The target is a glycosyltransferase from Enterococcus faecalis, possibly one domain of it: MLRNFSVIIICKNEERVIKRCIESIQKNLKKNDEIIVVDTGSTDNTIKIISSIENVKLFNYEWKDDFADARNFGISKAKKDWIFLLIPMR

The starting binder is an antibody Fv, with H: marking its heavy chain, L: its light chain, no prefix a target residue, and numbers running sequentially along each chain: VH: EVQLVESGGGLVQPGRSLRLSCTTSGFKHDSKLYSWFRQAPGKGLEWVGFIIRTENGPTAEYAAFVKGRFTISRDDSRSIAYLQMTSLKPEDTAVYYCSRMIWNDELKIYWGQGTLVTVSS VL: DILMTQTPLSLSVTPGQPASISCKSSQSVQISDDFTMLYWYLQKPGQSPQLLIYEASNRASGVPERFSGSGSGTDFTLKIRRVEAEDVGVYYCMQDDQIPYTFGQGTKVEIK

This is the structural model for those sequences.
């Protein structure tokens, strides 16, 4: 099967878990899969940690008190055949 | 082979401006994070600032002693990061290093060889 | 700002003997039980800094096993089990938990 996946992560202030979350996803993905992180206004080390990880697309998106809005933004940036949506576990 | 090379250093008078470049090559992907550090002759290391690329554009942070005087920018099409320094003071005399942090299975941090900036009358 | 205090500032060691360097931060640089924003660098004479240890205790690639890092919270230690001539230089601890990122003053290690 030659299908490629887009994994979308919506996050804010997840410095404690975001590295492990992304690493866990990367172990299960193939070379042509993509990871998209939508940061909705982090003020901790979240953005810096994500920016040090290879093969991750990082977007900043203003939080509008609406998860579906942030989700739809992330989906609009996905470029692969299948889309998975994830939220980092605290 | 991955490389970071700083350039643009030299002797400059107080109050003048200078732009340093950090040219990167051999990396598999464009760097999201570039950091600048400095080391005055015979002294320890100091963080100057960083610039992070997001898909929406870059964001930068600076140490207090350079804020308002130094600006970090980047040209991702050329794989170059810049440090624009203005209102230079004798205390800005240092070797300036650029650095890139890459997390894969392990953390790797790459440093250039540095470029000397001397601010003197 | 997080102040990083290294002790000693200078260390003269007979080859083959152990060395130990302390780094204390003015506040915790440990984000979680498993993630500490603490690094050790070696700067050999005439060279750029090189990473020895990240996350307080993880040895960077290519770093000899005689180097080890330990500690948590605010108290960290770099140990060299048996010092070799190539280990001379200045050792720095560094934190990147909070801006501005800060280094210790450095510990100069020499062979006596």
């Amino acid at each position: 099967m030659l299908r490629n996946f887009s994994v979308i992560i919506i996050c804010k202030n997840e410095e404690r878990v975001i590295k492990r979350c992304i690493e866990s996803i990367q172990k299960n993905l193939k070379k042509n899969d993509e990871i998209i992180v939508v940061d909705t206004g982090s003020t901790d080390n979240t953005i810096k940690i994500i920016s040090s990880i290879e093969n991750v697309k990082l977007f900043n998106y203003e939080w509008k008190d609406d998860f579906a809005d942030a989700r739809n933004f992330g989906i609009s940036k996905a470029k692969k055949d299948w889309i998975f949506l994830l939220i980092p576990m605290r | 082979e991955v490389q970071l090379v700083e350039s643009g250093g030299g002797l400059v008078q107080p109050g003048r401006s200078l732009r340093l470049s950090c040219t990167t090559s051999g990396f598999k992907h464009d760097s999201k994070l570039y950091s600048w550090f400095r080391q005055a002759p015979g002294k320890g290391l100091e963080w100057v600032g960083f610039i992070i690329r997001t898909e929406n554009g870059p964001t930068a942070e600076y140490a207090a002693f350079v804020k308002g005087r130094f600006t970090i920018s980047r040209d991702d099409s050329r794989s170059i990061a810049y440090l624009q320094m203005t209102s230079l003071k004798p205390e800005d005399t240092a070797v300036y290093y650029c650095s890139r942090m890459i997390w894969n299975d392990e953390l790797k941090i790459y440093w250039g060889q540095g470029t000397l900036v001397t601010v003197s009358s | 700002d997080i102040l990083m205090t290294q002790t000693p500032l200078s260390l003269s060691v007979t080859p083959g003997q152990p060395a130990s360097i302390s780094c204390k931060s003015s506040q915790s640089v440990q984000i979680s039980d498993d993630f500490t924003m603490l690094y050790w660098y070696l700067q050999k004479p005439g060279q750029s800094p090189q990473l020895l240890i990240y996350e307080a205790s993880n040895r960077a690639s290519g770093v000899p096993e005689r180097f080890s890092g330990s500690g948590s919270g605010t108290d960290f230690t770099l140990k060299i089990r048996r010092v070799e001539a190539e280990d001379v230089g200045v050792y720095y601890c560094m934190q990147d938990d909070q801006i501005p990122y800060t280094f210790g003053q450095g510990t100069k290690v020499e062979i006596k």

Every structure and binding outcome described here is a model's prediction, not an experimental finding.

## Round 1: H:G57S + H:W103Y

With H:G57S and H:W103Y, predicted affinity increases, and the pair becomes the new parent. H:Gly57, in CDR-H2, has no steady contact with the target, whereas H:Ser57 hydrogen-bonds to Asn60. In CDR-H3, H:Trp103 packs on Lys19, Ser52 and Ile53 and hydrogen-bonds to Glu23. H:Tyr103 keeps the Glu23 bond and adds one to Lys19. A likely reason for the gain is that both new side chains carry a hydroxyl suited to this polar surface, though the round can't say which swap matters more.

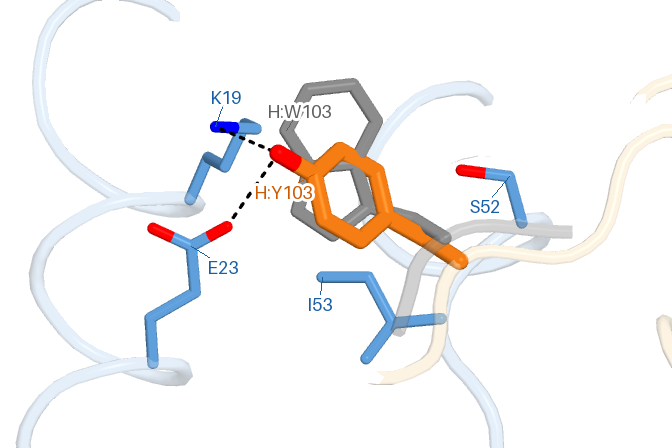
H:W103Y, with the old side chain in gray, the new one in orange and target residues Lys19, Glu23, Ser52 and Ile53 in blue. These views use one predicted model apiece and draw its polar contacts as dashes; the description keeps to bonds found in a majority of the models.

## Round 2: L:T36I + L:D97Y

The swaps L:T36I and L:D97Y leave the predicted ranking about level, so the parent stays. L:Asp97, in CDR-L3, hydrogen-bonds to Asn45 through both its side chain and its backbone, but its negative charge lies close to that of Glu15. L:Tyr97 keeps only the backbone bond. Perhaps relief from the like charge offsets the lost side-chain bond. Position 36, in CDR-L1, has no steady target contact before or after. Nearby, L:Asp34 also loses its salt bridge with Arg20.

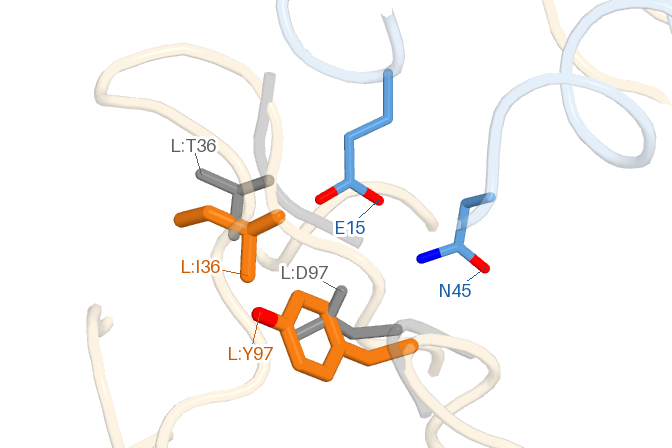
L:D97Y and L:T36I, shown with target residues Glu15 and Asn45.

## Round 3: L:F35A + L:E55D

L:F35A and L:E55D together score about the same as the parent, which is kept. L:Phe35, in CDR-L1, packs on Lys19 and Ile49; L:Ala35 is too small to keep a steady contact. L:Glu55, in CDR-L2, forms a salt bridge with Lys19, and the shorter L:Asp55 loses it. On paper this looks costly, and the contacts don't explain why the model sees so little change.

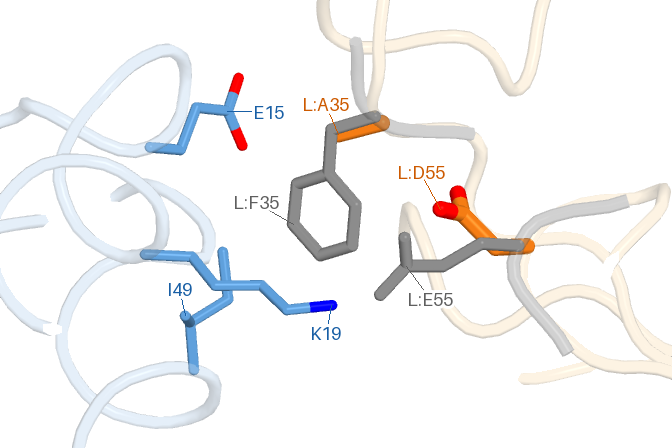
L:F35A and L:E55D, shown with target residues Glu15, Lys19 and Ile49.

## Round 4: H:H29Y + H:M101P + L:D97Y

The combination of H:H29Y, H:M101P and L:D97Y is favored by the calculation and becomes the parent. H:His29, in CDR-H1, packs on Glu54 and Asn55 and hydrogen-bonds to Asn55; H:Tyr29 keeps the packing but not, in this model, the bond. In CDR-H3, H:Pro101 packs on Ser52 just as H:Met101 did. L:Tyr97 again keeps its backbone bond to Asn45 and removes the like charge near Glu15. These contacts barely account for the gain, and no single swap can claim it.

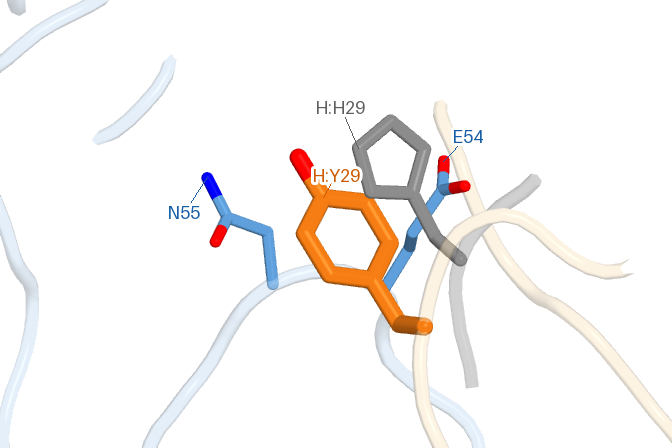
H:H29Y, shown with target residues Glu54 and Asn55.

## Round 5: L:I31F + L:S32H

L:I31F and L:S32H make the design far less likely to bind, by the model, and the parent stands. L:Ile31, in CDR-L1, packs on Glu15 and Arg16 and hydrogen-bonds to Arg16 through its backbone. Its neighbor L:Ser32 only grazes Arg16. With both replaced, the model can't place the binder with confidence, so there are no new contacts to read. Both newcomers are bulkier, and this edge of the interface may not have room for them.

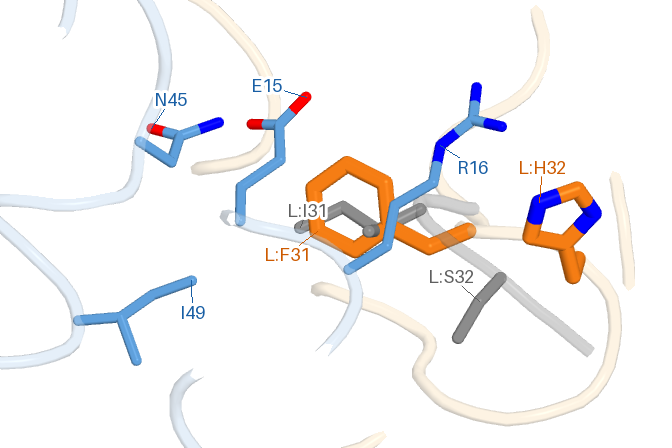
L:I31F and L:S32H, shown with target residues Glu15, Arg16, Asn45 and Ile49.

## Round 6: L:F35V + L:M37K

This pair, L:F35V and L:M37K, scores below the parent, which remains in place. L:Val35 loses the packing on Lys19 and makes only light contact with Glu15, Arg16 and Ile49. L:Met37, also in CDR-L1, packs on Asn45, while L:Lys37 merely brushes Ile49. L:Asp96 loses its backbone bond to Lys48 as well. One plausible cause is that L:Lys37 brings a positive charge into the neighborhood of Lys48.

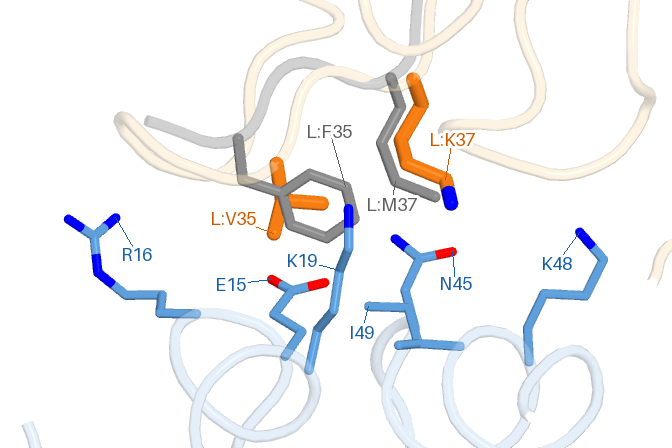
L:F35V and L:M37K, shown with target residues Glu15, Arg16, Lys19, Asn45, Lys48 and Ile49.

## Round 7: H:I102V + L:M37L

H:I102V and L:M37L raise the predicted affinity, and both are carried forward in a new parent. H:Val102, in CDR-H3, still packs on Glu54, as H:Ile102 did with one more carbon. L:Leu37 touches Asn45 and Lys48 lightly, where L:Met37 packed on Asn45. Both swaps trade one greasy side chain for another of similar size, and the contacts don't show where the improvement comes from.

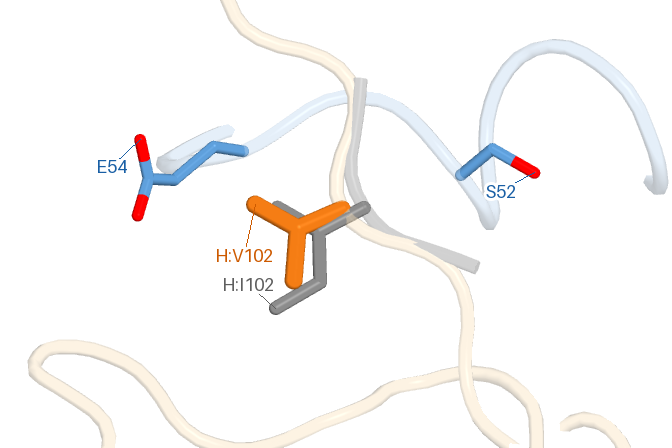
H:I102V, shown with target residues Ser52 and Glu54.

## Round 8: H:N56W + H:S57I + L:D96L

The triple swap H:N56W, H:S57I and L:D96L is strongly disfavored by the calculation, and the parent is unchanged. In CDR-H2, the side chain of H:Asn56 hydrogen-bonds to the backbone of Asn60, and H:Ser57 bonds to Asn60 too. In CDR-L3, L:Asp96 holds Lys48 through a salt bridge and a backbone hydrogen bond. The altered binder has no reliable placement. All three swaps replace polar or charged side chains with greasy ones, which probably can't replace those bonds, but the round doesn't separate them.

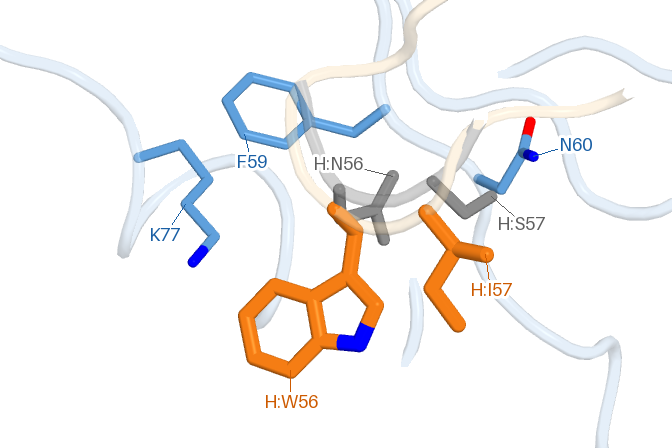
H:N56W and H:S57I, shown with target residues Phe59, Asn60 and Lys77.

## Round 9: L:L37D + L:D96Y

With L:L37D and L:D96Y the design is less likely to bind, by the model, so the parent holds. The negative charge in effect changes places: L:Asp37 forms a salt bridge with Lys48, while L:Tyr96 packs on Lys48 and keeps the backbone bond. Across the interface, H:Tyr29 loses its bond to Asn55 and H:Ser57 its bond to Asn60. It seems that a charge at 37 doesn't fully stand in for the one at 96.

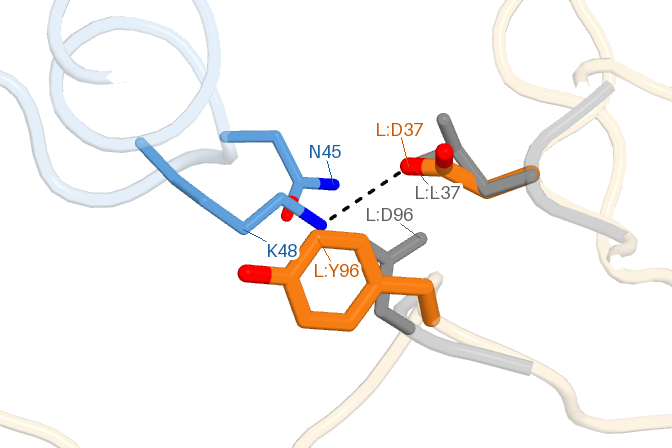
L:D96Y and L:L37D, shown with target residues Asn45 and Lys48.

## Round 10: L:S32T + L:Y101D

L:S32T and L:Y101D bring no real change in predicted ranking, and the parent stays. L:Thr32 packs on Arg16, which L:Ser32 only grazed, probably thanks to its extra methyl group. L:Asp101, in CDR-L3, touches Lys48 as lightly as L:Tyr101 did, and despite the opposite charges no salt bridge appears. Elsewhere, H:Lys32 gains a bond to the backbone of Ile53 while H:Tyr29 loses its bond to Asn55.

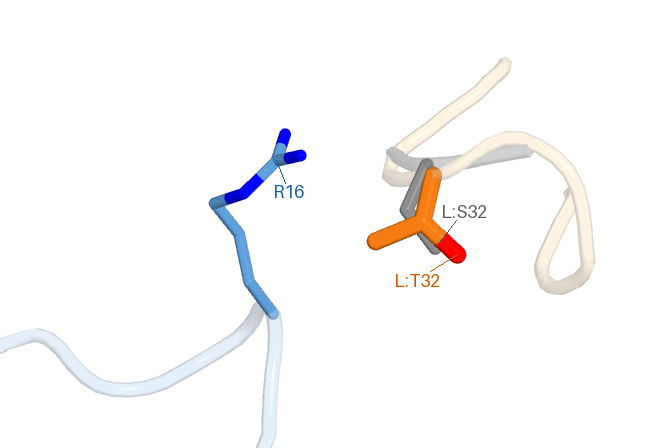
L:S32T, shown with target residue Arg16.

## Round 11: H:Y34L + H:P58V

H:Y34L and H:P58V score above the parent and replace it. Neither position, one in CDR-H1 and the other in CDR-H2, has a steady target contact before or after. The changes around them are small: H:Asn56 now packs on Phe59, and H:Ile52 no longer packs on Lys48. Any benefit may come indirectly, through the shape of the loops, but the contacts don't demonstrate it.

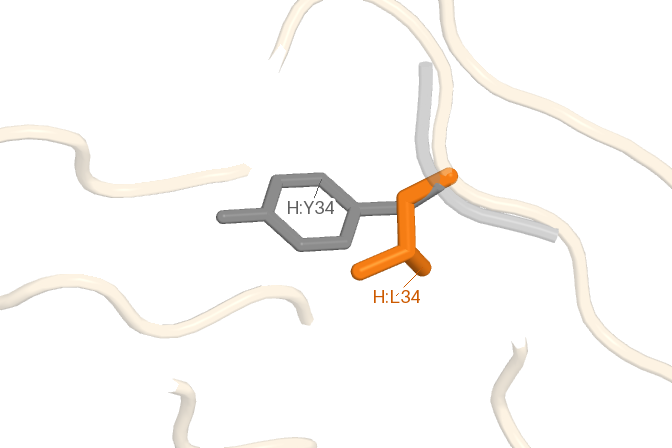
H:Y34L, with no target residue close enough to be drawn.

## Round 12: H:I52F + L:L37S

For H:I52F and L:L37S, predicted affinity decreases sharply, and the parent is kept. H:Ile52, in CDR-H2, packs on Ile47 and Ser51. H:Phe52 keeps both and reaches Leu58 as well, yet H:Leu33 loses its packing on Ser51 and L:Tyr101 its packing on Lys48. L:Ser37 keeps only a light touch on Lys48. The larger ring at 52 may crowd its neighbors, so more contact at one residue need not mean a better interface.

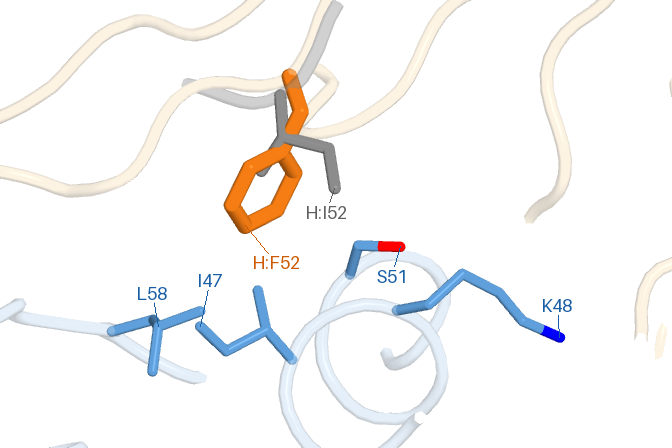
H:I52F, shown with target residues Ile47, Lys48, Ser51 and Leu58.

## Round 13: H:Y29L + H:S57M

H:Y29L and H:S57M come out about even with the parent, which stays. H:Leu29 has no steady contact, so the packing on Glu54 and Asn55 and the bond to Asn55 all go. H:Met57 still packs on Asn60 but can't keep the hydroxyl's hydrogen bond. New contacts nearby may make up the difference: H:Asp30 packs on Glu54 and its side chain bonds to the backbone of Asn55.

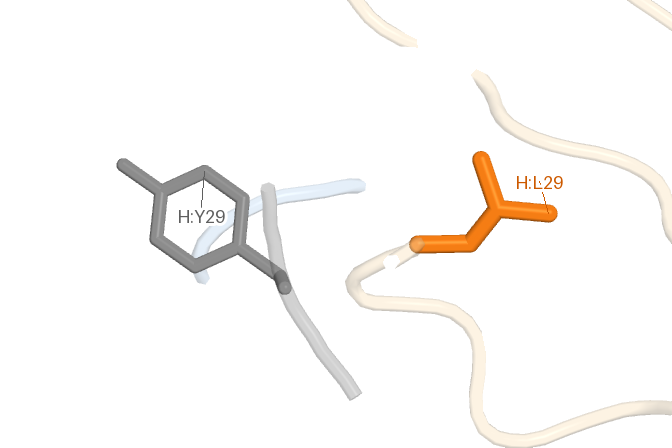
H:Y29L, with the old binder laid onto the new pose and no target residue close enough to be drawn.

## Round 14: H:I52F + H:Y103Q + L:S32W

Together, H:I52F, H:Y103Q and L:S32W land far below the parent in the model's ranking, and none is kept. H:Gln103 retains the backbone bonds with Ser52 and Glu54 but loses the packing on Lys19 and Glu23 and the bond to Glu23, probably for want of an aromatic ring with a hydroxyl. H:Phe52 now packs on Ile47 alone. L:Trp32 does pack on Arg16, but L:Ile31 loses its backbone bond there. The blame can't be divided among the three.

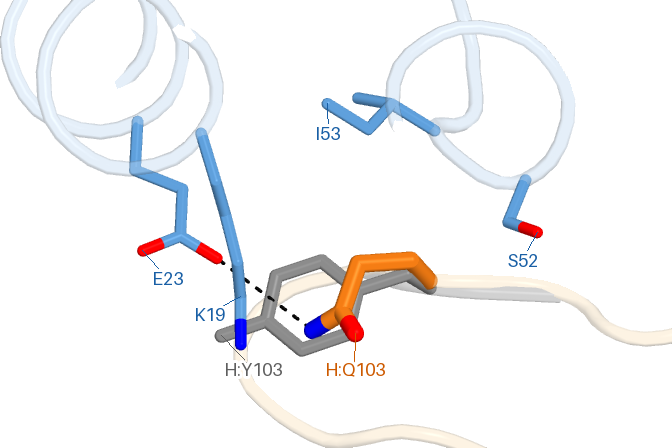
H:Y103Q, shown with target residues Lys19, Glu23, Ser52 and Ile53.

## Round 15: L:Q30E + L:S32T

L:Q30E and L:S32T make next to no difference to the prediction, so the parent remains. Position 30, in CDR-L1, has no steady target contact as either Gln or Glu. L:Thr32 packs on Arg16, as it did in round 10, and again without a visible gain. This contact at the rim seems to be worth little.

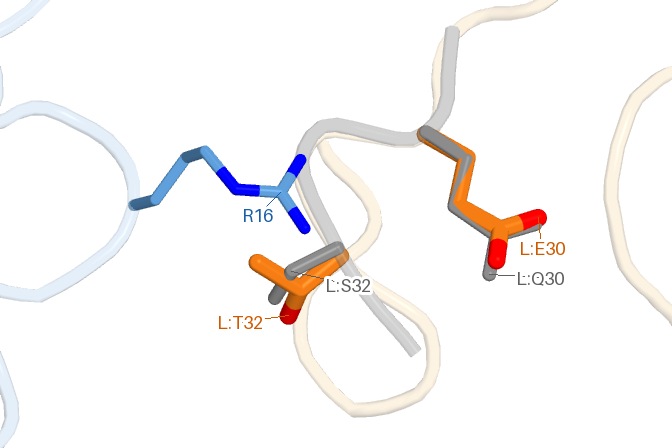
L:S32T and L:Q30E, shown with target residue Arg16.

## Round 16: H:Y29Q + H:L33W + H:V102S

H:Y29Q, H:L33W and H:V102S leave the predicted affinity roughly where it was, and the parent is retained. H:Gln29 hydrogen-bonds to Glu54 and Asn55, and H:Ser102 bonds to Glu54. H:Trp33, in CDR-H1, spreads its packing over Lys48, Ser51 and Ser52. Against these gains, H:Asn104 loses its bond to Glu54 and L:Tyr101 its packing on Lys48. The new polar contacts may largely replace old ones rather than add to them.

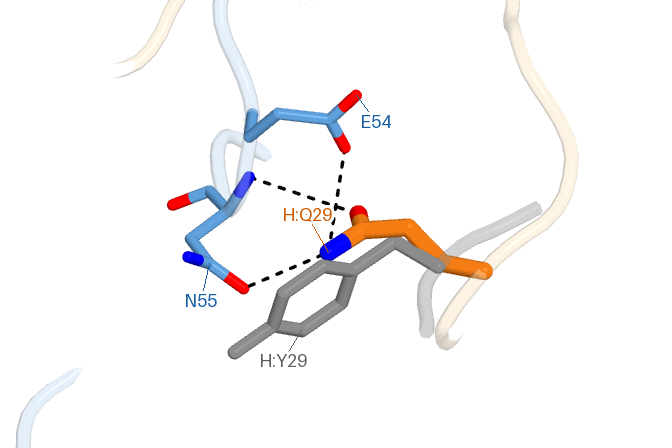
H:Y29Q, shown with target residues Glu54 and Asn55.

## Round 17: H:E55D + L:Y97D

H:E55D and L:Y97D are rated on a par with the parent, which carries on. H:Glu55, in CDR-H2, packs on Lys57, Leu58 and Phe59 and pairs with Leu58 backbone to backbone. H:Asp55 keeps all of this, and its side chain also bonds to the backbone of Leu58. L:Asp97 regains the side-chain bond to Asn45 along with the like charge near Glu15, a trade that again looks close to balanced.

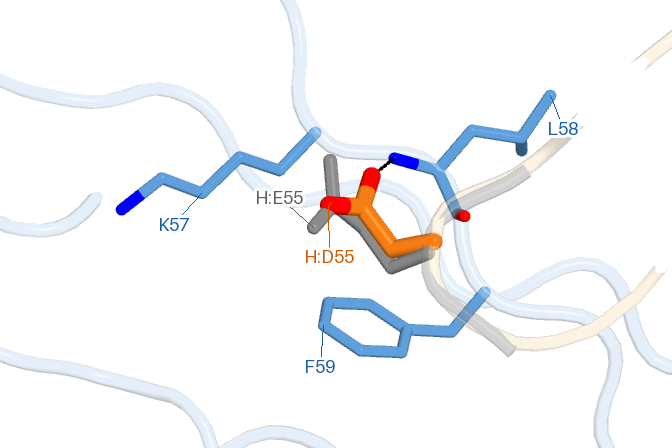
H:E55D, shown with target residues Lys57, Leu58 and Phe59.

## Round 18: H:E55D + L:E55Q

The swaps H:E55D and L:E55Q are heavily disfavored by the calculation, and the parent stands. H:Asp55 makes the same contacts as in round 17, where it came at no clear cost, so suspicion falls on the light chain. There L:Gln55 has no charge to pair with Lys19 and only grazes it. L:Asp55 also lost the salt bridge in round 3 without penalty, but it kept a negative charge, which may be what counts.

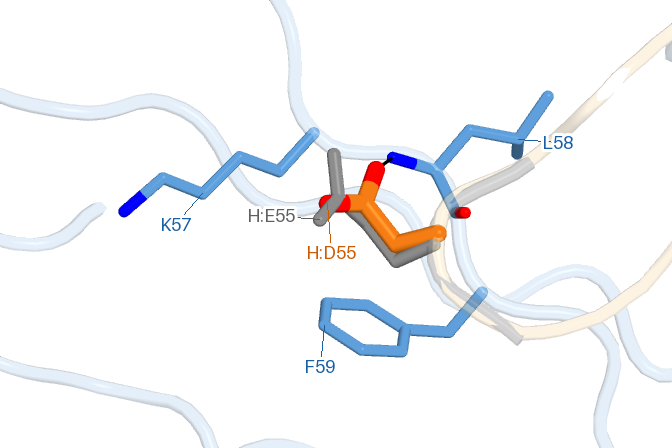
H:E55D, shown with target residues Lys57, Leu58 and Phe59.

## The final design

The best design overall is the parent set in round 11, which the model ranks far above the start. It carries H:H29Y, H:Y34L, H:G57S, H:P58V, H:M101P, H:I102V, H:W103Y, L:M37L and L:D97Y: VH: EVQLVESGGGLVQPGRSLRLSCTTSGFKYDSKLLSWFRQAPGKGLEWVGFIIRTENSVTAEYAAFVKGRFTISRDDSRSIAYLQMTSLKPEDTAVYYCSRPVYNDELKIYWGQGTLVTVSS VL: DILMTQTPLSLSVTPGQPASISCKSSQSVQISDDFTLLYWYLQKPGQSPQLLIYEASNRASGVPERFSGSGSGTDFTLKIRRVEAEDVGVYYCMQDYQIPYTFGQGTKVEIK

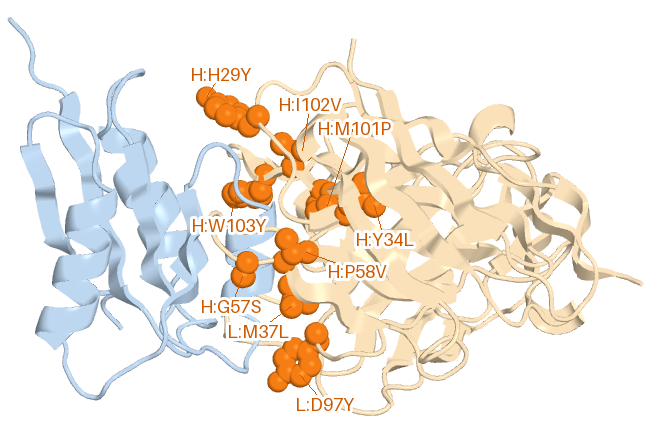
The whole final complex, with the target in pale blue, the binder in pale orange and the side chains that differ from the start as orange spheres.

## What this target wants from a binder

The predictions favor a heavy chain that mixes compact greasy side chains with polar ones. At H:52, Ile fits against Ile47 and Ser51, while Phe appears only in rounds that fall sharply. At H:103, Tyr combines packing with a hydrogen bond to Glu23; Gln loses both. H:55 accepts either acid beside Leu58. Asn at H:56 and Ser at H:57 both bond to Asn60, though Met at 57 is tolerated.

On the light chain, negative charge facing the target's lysines looks important: Asp at L:96 for Lys48, and an acid at L:55 for Lys19. L:31 seems best left as Ile, and L:37 as a greasy side chain such as Leu, since Lys, Asp and Ser there all come in losing combinations. L:35 is unsettled, with Ala tolerated but Val part of a losing pair.

Other positions are forgiving. H:29, H:102 and L:97 each accept quite different side chains, and L:32 accepts Thr, though His and Trp appear only in poor combinations. What the model most consistently disfavors is bulk at H:52 and the loss of negative charge at L:55 or L:96. Because swaps were always made together, these remain leanings rather than proven rules.